# Reading the interface between a minibinder and a DUF1376 protein

The starting design is a 68-residue minibinder that lays its second and third helices, and the loop between them, against a DUF1376 domain-containing protein from Agrobacterium vitis. All structures and binding effects here are computed predictions, not experimental results.

Target sequence: MSKRLAYHRRYHAEALEGFRGLTLEQRGAYQTILDLIYDNGGPLEYRERWLAGQLNCSVRKARSLVTDLVELGKLYVSDDHMIANRRADIELLDARAVYDATSRAAAEREERKRATKHTDFAPAGRHRKN

Starting design: QEMSDEEFEEMLERLTKEIEELADEEELKEVEEYVAIMRSKKLSPKEKRQVRGFLSSLLEELKRKAAQ

This is the structural model for those sequences.
Amino acid sequence: MSKRLAYHRRYHAEALEGFRGLTLEQRGAYQTILDLIYDNGGPLEYRERWLAGQLNCSVRKARSLVTDLVELGKLYVSDDHMIANRRADIELLDARAVYDATSRAAAEREERKRATKHTDFAPAGRHRKN
Amino acid sequence: QEMSDEEFEEMLERLTKEIEELADEEELKEVEEYVAIMRSKKLSPKEKRQVRGFLSSLLEELKRKAAQ
């Protein structure tokens, strides 16, 4: 199951550069779709009616906006009909990698604690859970 | 089972080679960051498909740009 990303760092200069050349409607759709991707924790199933509801526009308008954003290189639609953004893909993977590394570091600390306790004595370690 | 670890590595090497021939410096940095993260962990089948989607999309975009 995908892990949602409730918030992320947003550098304003990078965001403004990403909007360059987008109309107001395109910017609105782009930001909404990015938020949906982050909230989902990964690519979105491309369901036109659902997306139109999220964008609060007609289905025809939603389709047009997605087409525009794909042509502009802001989004892609995969072979399995998932809407995604390459920068979001990286951000979501970065967040997952930090989580995994933090978990590994904690496990390594716990293993060192057990090794130290086993060197000195054995019984205390059996009461620890992790 | 979908993509084996060996098939994944072959795909990764193939697509990154093609991307390196077409990508500019910033695009290469993005790919290298992405690949470094992917190589640091064991990937689920869904994550392997995601990686394929990412790289295939970038390569397709780069080919389109080169054809202009």
């Amino acid at each position: 199951m995908s892990k949602r990303l409730a918030y992320h760092r947003r550098y304003h200069a990078e965001a403004l550069e990403g909007f360059r050349g987008l109309t107001l409607e395109q910017r609105g759709a782009y930001q909404t779709i990015l938020d949906l991707i982050y909230d989902n924790g990964g690519p979105l199933e491309y369901r036109e009616r659902w997306l139109a509801g999220q964008l609060n526009c007609s289905v025809r308008k939603a389709r047009s906006l997605v087409t525009d954003l794909v042509e502009l290189g802001k989004l892609y639609v995969s072979d399995d009909h998932m809407i995604a953004n390459r920068r979001a893909d990286i951000e979501l993977l970065d967040a997952r990698a930090v989580y995994d590394a933090t978990s590994r570091a904690a496990a390594e600390r716990e293993e060192r604690k057990r090794a130290t306790k086993h060197t000195d004595f054995a019984p205390a370690g059996r009461h620890r859970k992790n | 089972q979908e993509m084996s670890d060996e098939e994944f590595e072959e795909m990764l090497e193939r697509l990154t080679k093609e991307i390196e021939e077409l990508a500019d410096e910033e695009e290469l940095k993005e790919v290298e960051e992405y690949v470094a993260i992917m190589r640091s962990k064991k990937l689920s089948p869904k994550e392997k498909r995601q990686v394929r989607g990412f790289l295939s999309s970038l390569l397709e975009e780069l080919k389109r740009k080169a054809a202009q």

On binder helix 2, E30, E33, Y34, I37 and M38 cover a hydrophobic patch formed by target I90 and L93. Binder K41 and E47 form salt bridges with target D100 and R96, respectively. On helix 3, F54, S57, L58 and E61 gather around target R86. Each trial is compared with the baseline, the best design so far.

## Trial 1: E30W + G53I

Binder E30 rests on target I90, and G53 grazes target Y76. What do larger, hydrophobic side chains do here?

Prediction: The pair is predicted to destabilize the complex, so the baseline stays. No reliable pose emerges, and neither replacement can be blamed alone.

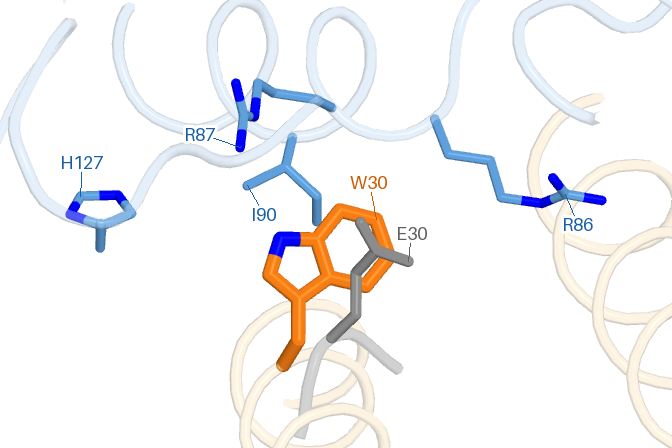
E30W near target R86, R87 and I90, with the old side chain gray, the new one orange and target residues blue. In every panel, a dashed line is a polar contact in that particular model; the text goes by what most predictions agree on, which may be fewer bonds.

## Trial 2: I37K

I37, on binder helix 2, lies against target L93. How does lysine fare in its place?

Prediction: I37K is predicted to be advantageous and enters the baseline. K37 keeps the contact and adds a salt bridge to target D94. Its hydrocarbon stem probably stands in for isoleucine while its charged tip reaches the acid.

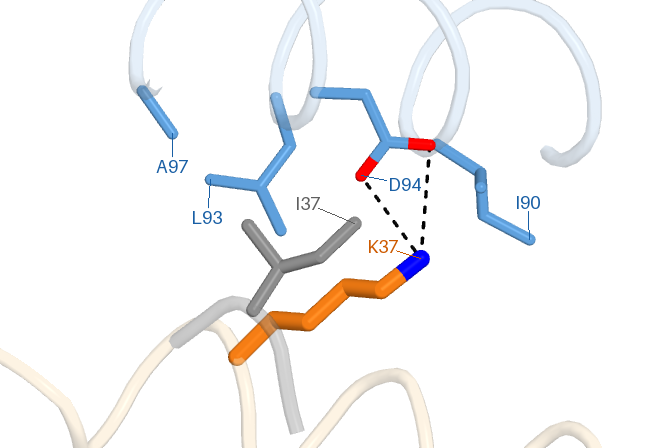
I37K beside target I90, L93, D94 and A97.

## Trial 3: S57D

S57, on binder helix 3, touches target Y76 and hydrogen-bonds to target R86. What happens with an acid beside that arginine?

Prediction: Aspartate is predicted to be severely damaging and is dropped. The binder has no dependable pose, suggesting that this site needs a small, neutral group more than an opposite charge.

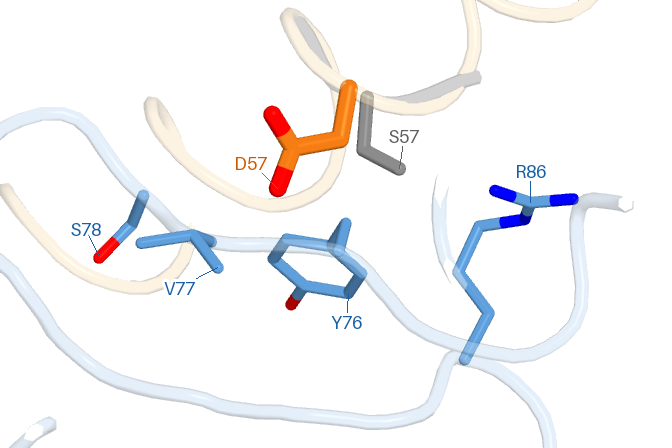
S57D laid onto the baseline pose, near target Y76, S78 and R86.

## Trial 4: G53H

Binder G53, a turn earlier, lightly contacts target Y76 and S78. What follows if it gains a ring?

Prediction: Histidine is predicted to destabilize the complex greatly, so glycine stays. The pose is unresolved, but the helix may pass too close to the target to admit a ring.

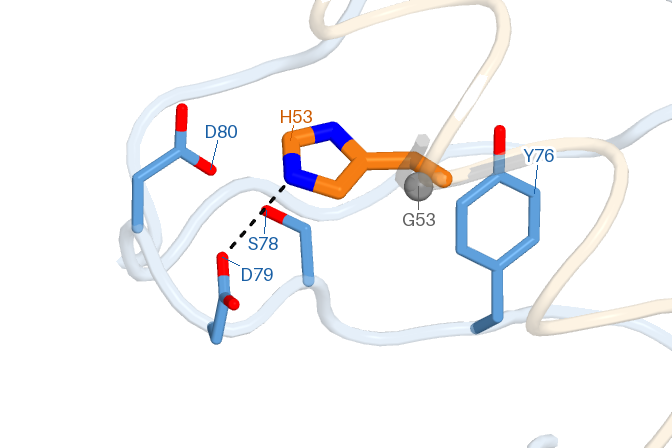
G53H beside target Y76, S78, D79 and D80.

## Trial 5: F54E

Binder F54, on helix 3, nestles against target R86, D89 and I90. How does glutamate suit these mixed neighbours?

Prediction: The replacement is predicted to be highly damaging and is set aside. No trustworthy pose remains. Glutamate likely forfeits the ring's broad packing while bringing negative charge near target D89.

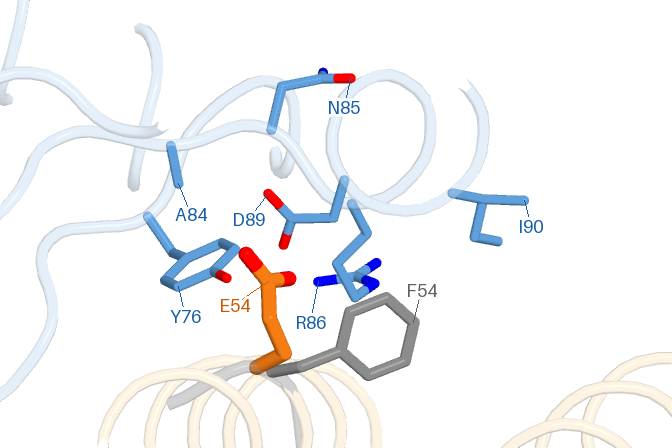
F54E laid onto the baseline pose, among target Y76, R86, D89 and I90.

## Trial 6: R64H

Late in binder helix 3, R64 brushes target V70 and E71. What does histidine do there?

Prediction: R64H is predicted to be tolerated, with essentially no change, and the baseline keeps arginine. H64 makes no lasting target contact, so the position seems peripheral.

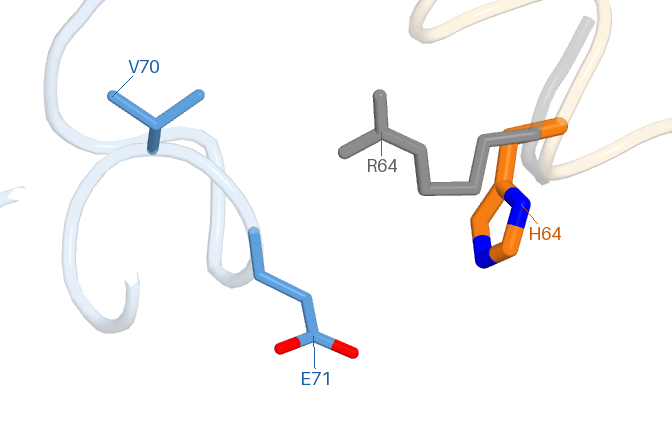
R64H near target V70 and E71.

## Trial 7: F54V + L58K

Binder F54 and L58 both lean on target R86, and F54 also meets target D89 and I90. What comes of pairing valine with lysine?

Prediction: Together they are predicted to destabilize the complex sharply, and neither is kept. No clear pose forms. Valine may underfill the site and lysine may repel target R86, but the two effects cannot be separated.

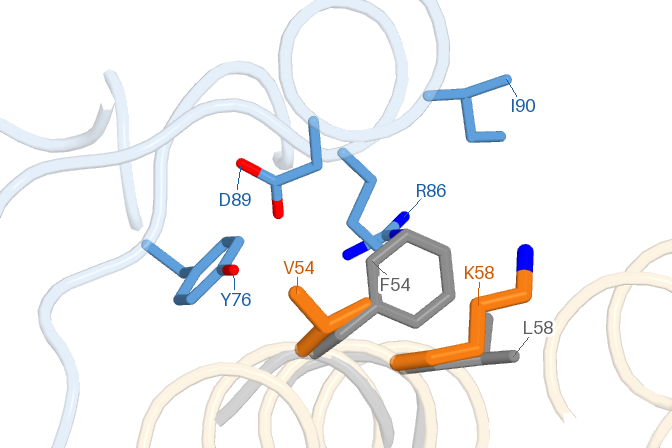
F54V + L58K laid onto the baseline pose, near target Y76, R86, D89 and I90.

## Trial 8: Y34R + G53S

Y34, on binder helix 2, sits against target L93, while G53 skims target Y76 and S78. How are arginine and serine received?

Prediction: This pair is predicted to be very damaging, and the baseline stands. With no reliable pose, lost aromatic packing and crowding at position 53 both remain possible causes.

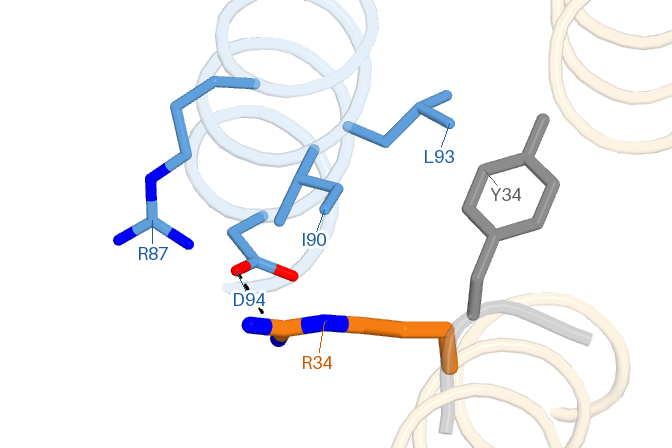
Y34R near target R87, I90, L93 and D94.

## Trial 9: E33R + K41L

In this baseline, binder E33 has no stable target contact, and loop residue K41 only grazes target D100. What if one charge is reversed and the other removed?

Prediction: The combination is predicted to stabilize the complex and becomes the baseline. L41 settles against target L93, R96, A97 and D100, while R33 brushes target I90 and D94. Target R96 gains a backbone hydrogen bond with binder K42 and a salt bridge with binder E47. Leucine may seat the loop and arginine may suit the nearby acid, though neither earns sole credit.

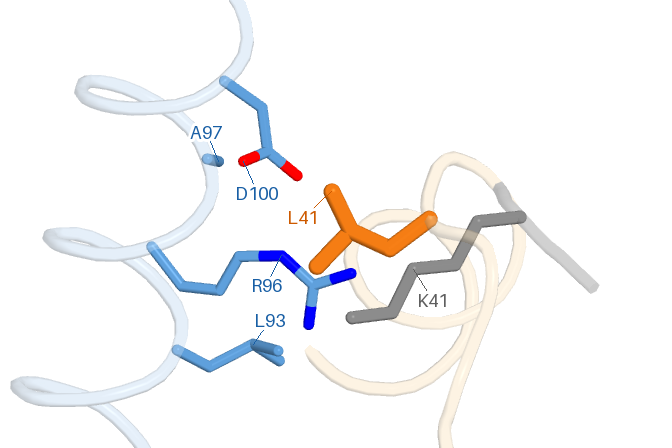
K41L beside target L93, R96, A97 and D100.

## Trial 10: L41E

Binder L41 now spans target L93, R96, A97 and D100. How does glutamate compare?

Prediction: L41E is predicted to be damaging, so leucine remains. E41 forms a salt bridge with target R96, but the packing and binder K42's backbone hydrogen bond disappear. The ion pair apparently cannot repay those losses.

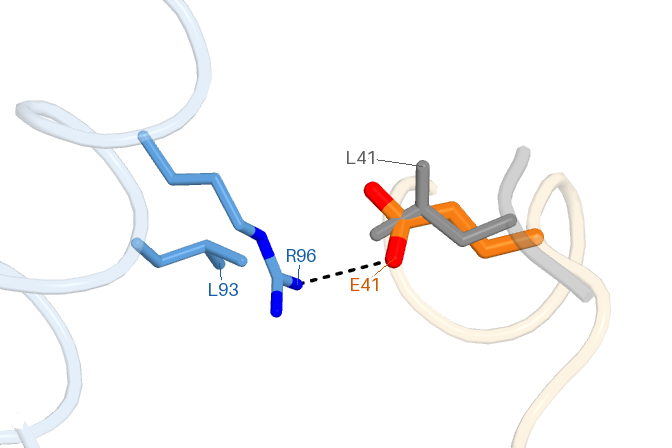
L41E near target L93 and R96, with the old binder laid onto the new pose.

## Trial 11: S57D

Binder S57 still contacts target Y76 and hydrogen-bonds to target R86. Does aspartate behave differently with R33 and L41 present?

Prediction: Again it is predicted to destabilize the complex severely, and it is discarded. The pose is once more uncertain, which points to a local mismatch that the changes elsewhere do not offset.

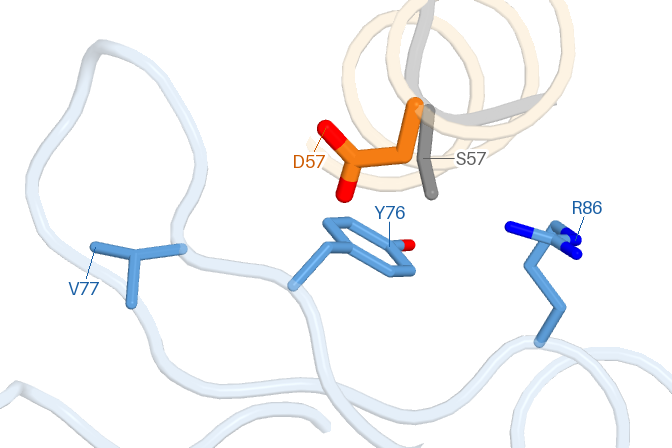
S57D laid onto the baseline pose, near target Y76, V77 and R86.

## Trial 12: E61V

E61, on binder helix 3, forms a salt bridge with target R86. What is the effect of a small hydrophobic residue?

Prediction: Valine is predicted to be strongly damaging and is not adopted. The binder shifts, with V61 just reaching target V70 and E71. Binder E30, R33 and Y34 now neighbour target R86, with R33 bringing like charge, while Y34 and K37 leave target L93. The original bridge probably helps align the whole interface.

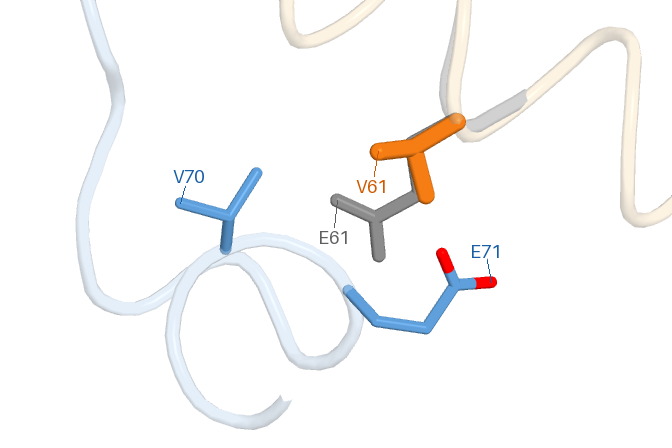
E61V near target V70 and E71, with the old binder laid onto the new pose.

## Trial 13: L58D

Binder L58 lies along target R86. Can an opposite charge serve in place of that packing?

Prediction: L58D is predicted to destabilize the complex greatly, leaving the baseline unchanged. No convincing pose appears. The arginine's hydrocarbon stem may need a nonpolar partner, which would also fit the earlier pair containing L58K.

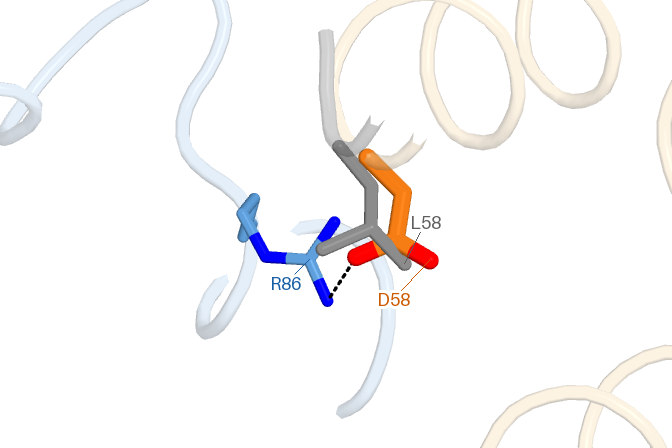
L58D beside target R86.

## Trial 14: Q50A

Early in binder helix 3, Q50 meets P43 in a target loop. What happens when it is trimmed to alanine?

Prediction: Alanine is predicted to be advantageous and is carried forward. A50 still touches the proline. A backbone hydrogen bond appears between binder S57 and target R86, while binder R52 loses a salt bridge to target D79. The shorter side chain may let the helix seat more snugly.

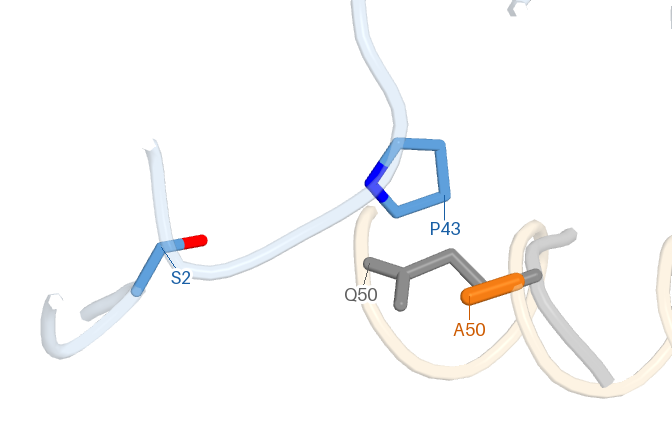
Q50A near target S2 and P43.

## Trial 15: Y34F + K42D

Binder Y34 covers target I90 and L93, and loop residue K42 shares a backbone hydrogen bond with target R96. What if the first loses its hydroxyl and the second turns acidic?

Prediction: These replacements are predicted to be highly damaging, and both are dropped. F34 and D42 preserve the old contacts, although binder S57 loses its backbone hydrogen bond with target R86. The contacts do not explain so large an effect.

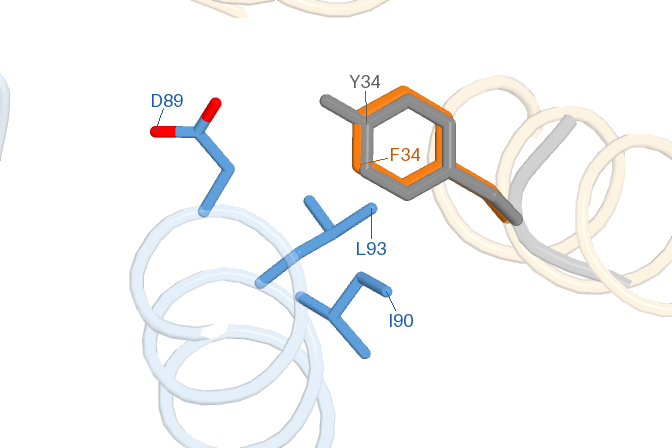
Y34F beside target D89, I90 and L93.

## Trial 16: E60R

E60, on binder helix 3, has no persistent partner on the target. What does reversing its charge do?

Prediction: Arginine is predicted to destabilize the complex, so glutamate stays. R60 makes only glancing contact with target D79, and the backbone hydrogen bond between binder S57 and target R86 is lost, plausibly a poor exchange.

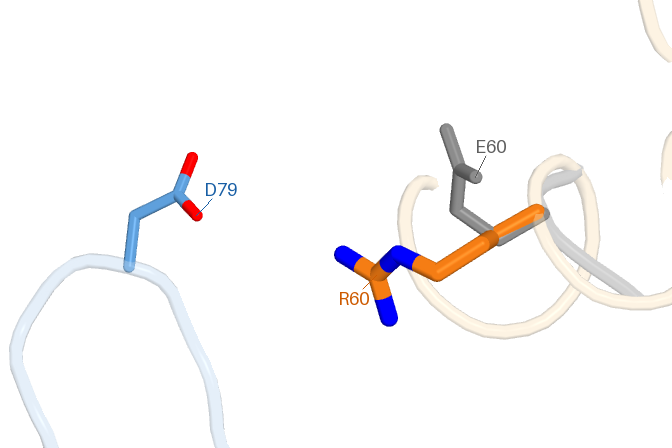
E60R near target D79.

## Trial 17: L43E

In the binder loop, L43 makes faint contact with target R96. How does an acid fare here?

Prediction: L43E is predicted to be severely damaging and is left out. E43 finds no steady partner, and the pose moves. Binder R52 regains its bridge to target D79, but Y34 slips off target I90, and K37 and L41 off target A97. Leucine may help shape the loop.

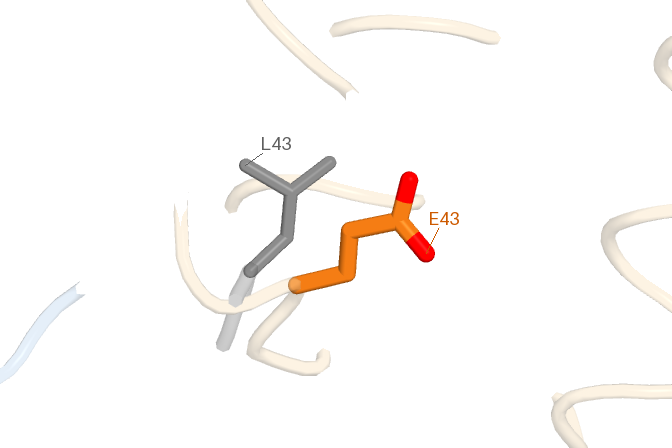
L43E, with the old binder laid onto the new pose and no target residue close enough to draw.

## Trial 18: F54Q

Binder F54 contacts target R86, D89 and I90 and now shares a backbone hydrogen bond with target Y76. Can neutral glutamine fill the role?

Prediction: Glutamine is predicted to destabilize the complex sharply, so phenylalanine stays. No dependable pose is found. Taken with the glutamate and valine variants, this suggests that losing the large ring is the common problem.

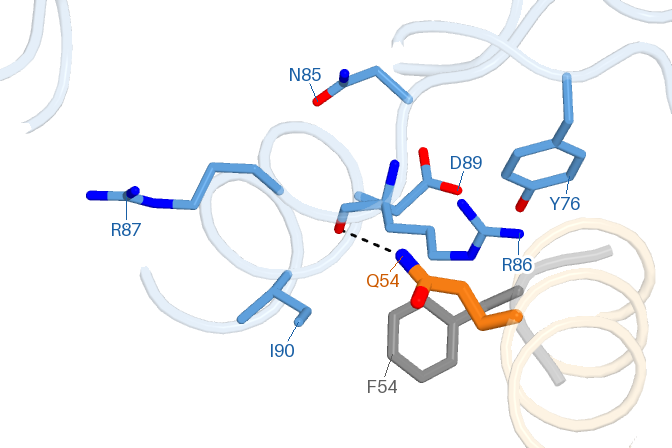
F54Q among target Y76, R86, D89 and I90.

## Trial 19: M38A

M38, on binder helix 2, presses against target L93. What results from shortening it?

Prediction: M38A is predicted to stabilize the complex and joins the baseline. A38 scarcely reaches the leucine, and binder L41 loses contact with target R96, but binder E30 and R33 gain salt bridges to target R87 and D94, respectively. Less bulk may let the helix settle toward those partners.

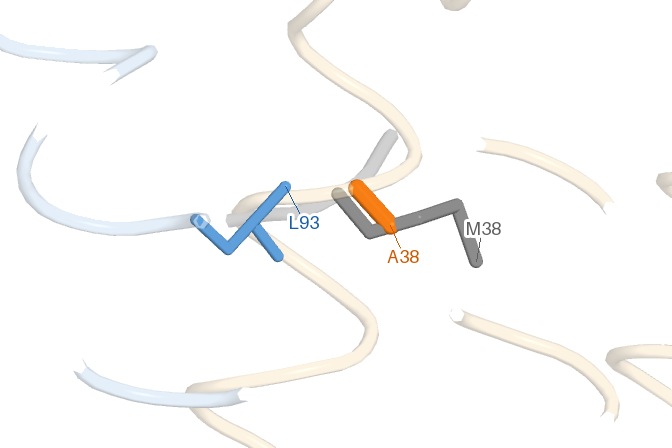
M38A beside target L93.

## The resulting design

The best design overall carries E33R + I37K + M38A + K41L + Q50A and is predicted to form a far more stable complex than the starting design.

Final sequence: QEMSDEEFEEMLERLTKEIEELADEEELKEVERYVAKARSLKLSPKEKRAVRGFLSSLLEELKRKAAQ

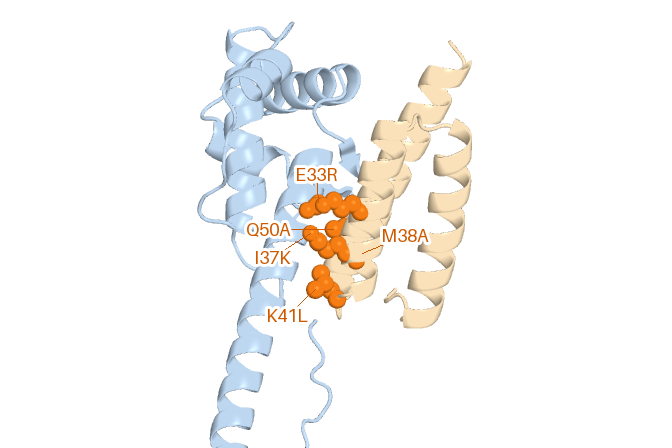
The whole final complex, with the target pale blue, the binder pale orange and the side chains that differ from the start as orange spheres.

## What does this target want from a binder?

The predictions favor surrounding target R86 with binder helix 3: a large aromatic ring at 54, a small hydrogen-bonding serine at 57, a nonpolar leucine at 58 and an acid at 61. Along the same helix they favor little bulk, with alanine at 50 and glycine at 53.

Along the target helix bearing I90, L93 and A97, they favor hydrophobic cover from binder Y34, L41 and the stem of K37, with a small residue at 38. Complementary charges line the edges, where binder R33 and K37 pair with target D94, E30 with target R87, E47 with target R96 and R49 with target D80.

The predictions disfavor acids at binder positions 41, 43, 54, 57 and 58, even though a target arginine lies near each. They also count against a ring at 53, arginine at 60 and valine in place of the acid at 61. A new charge appears most useful when it preserves the packing already there, as lysine does at 37.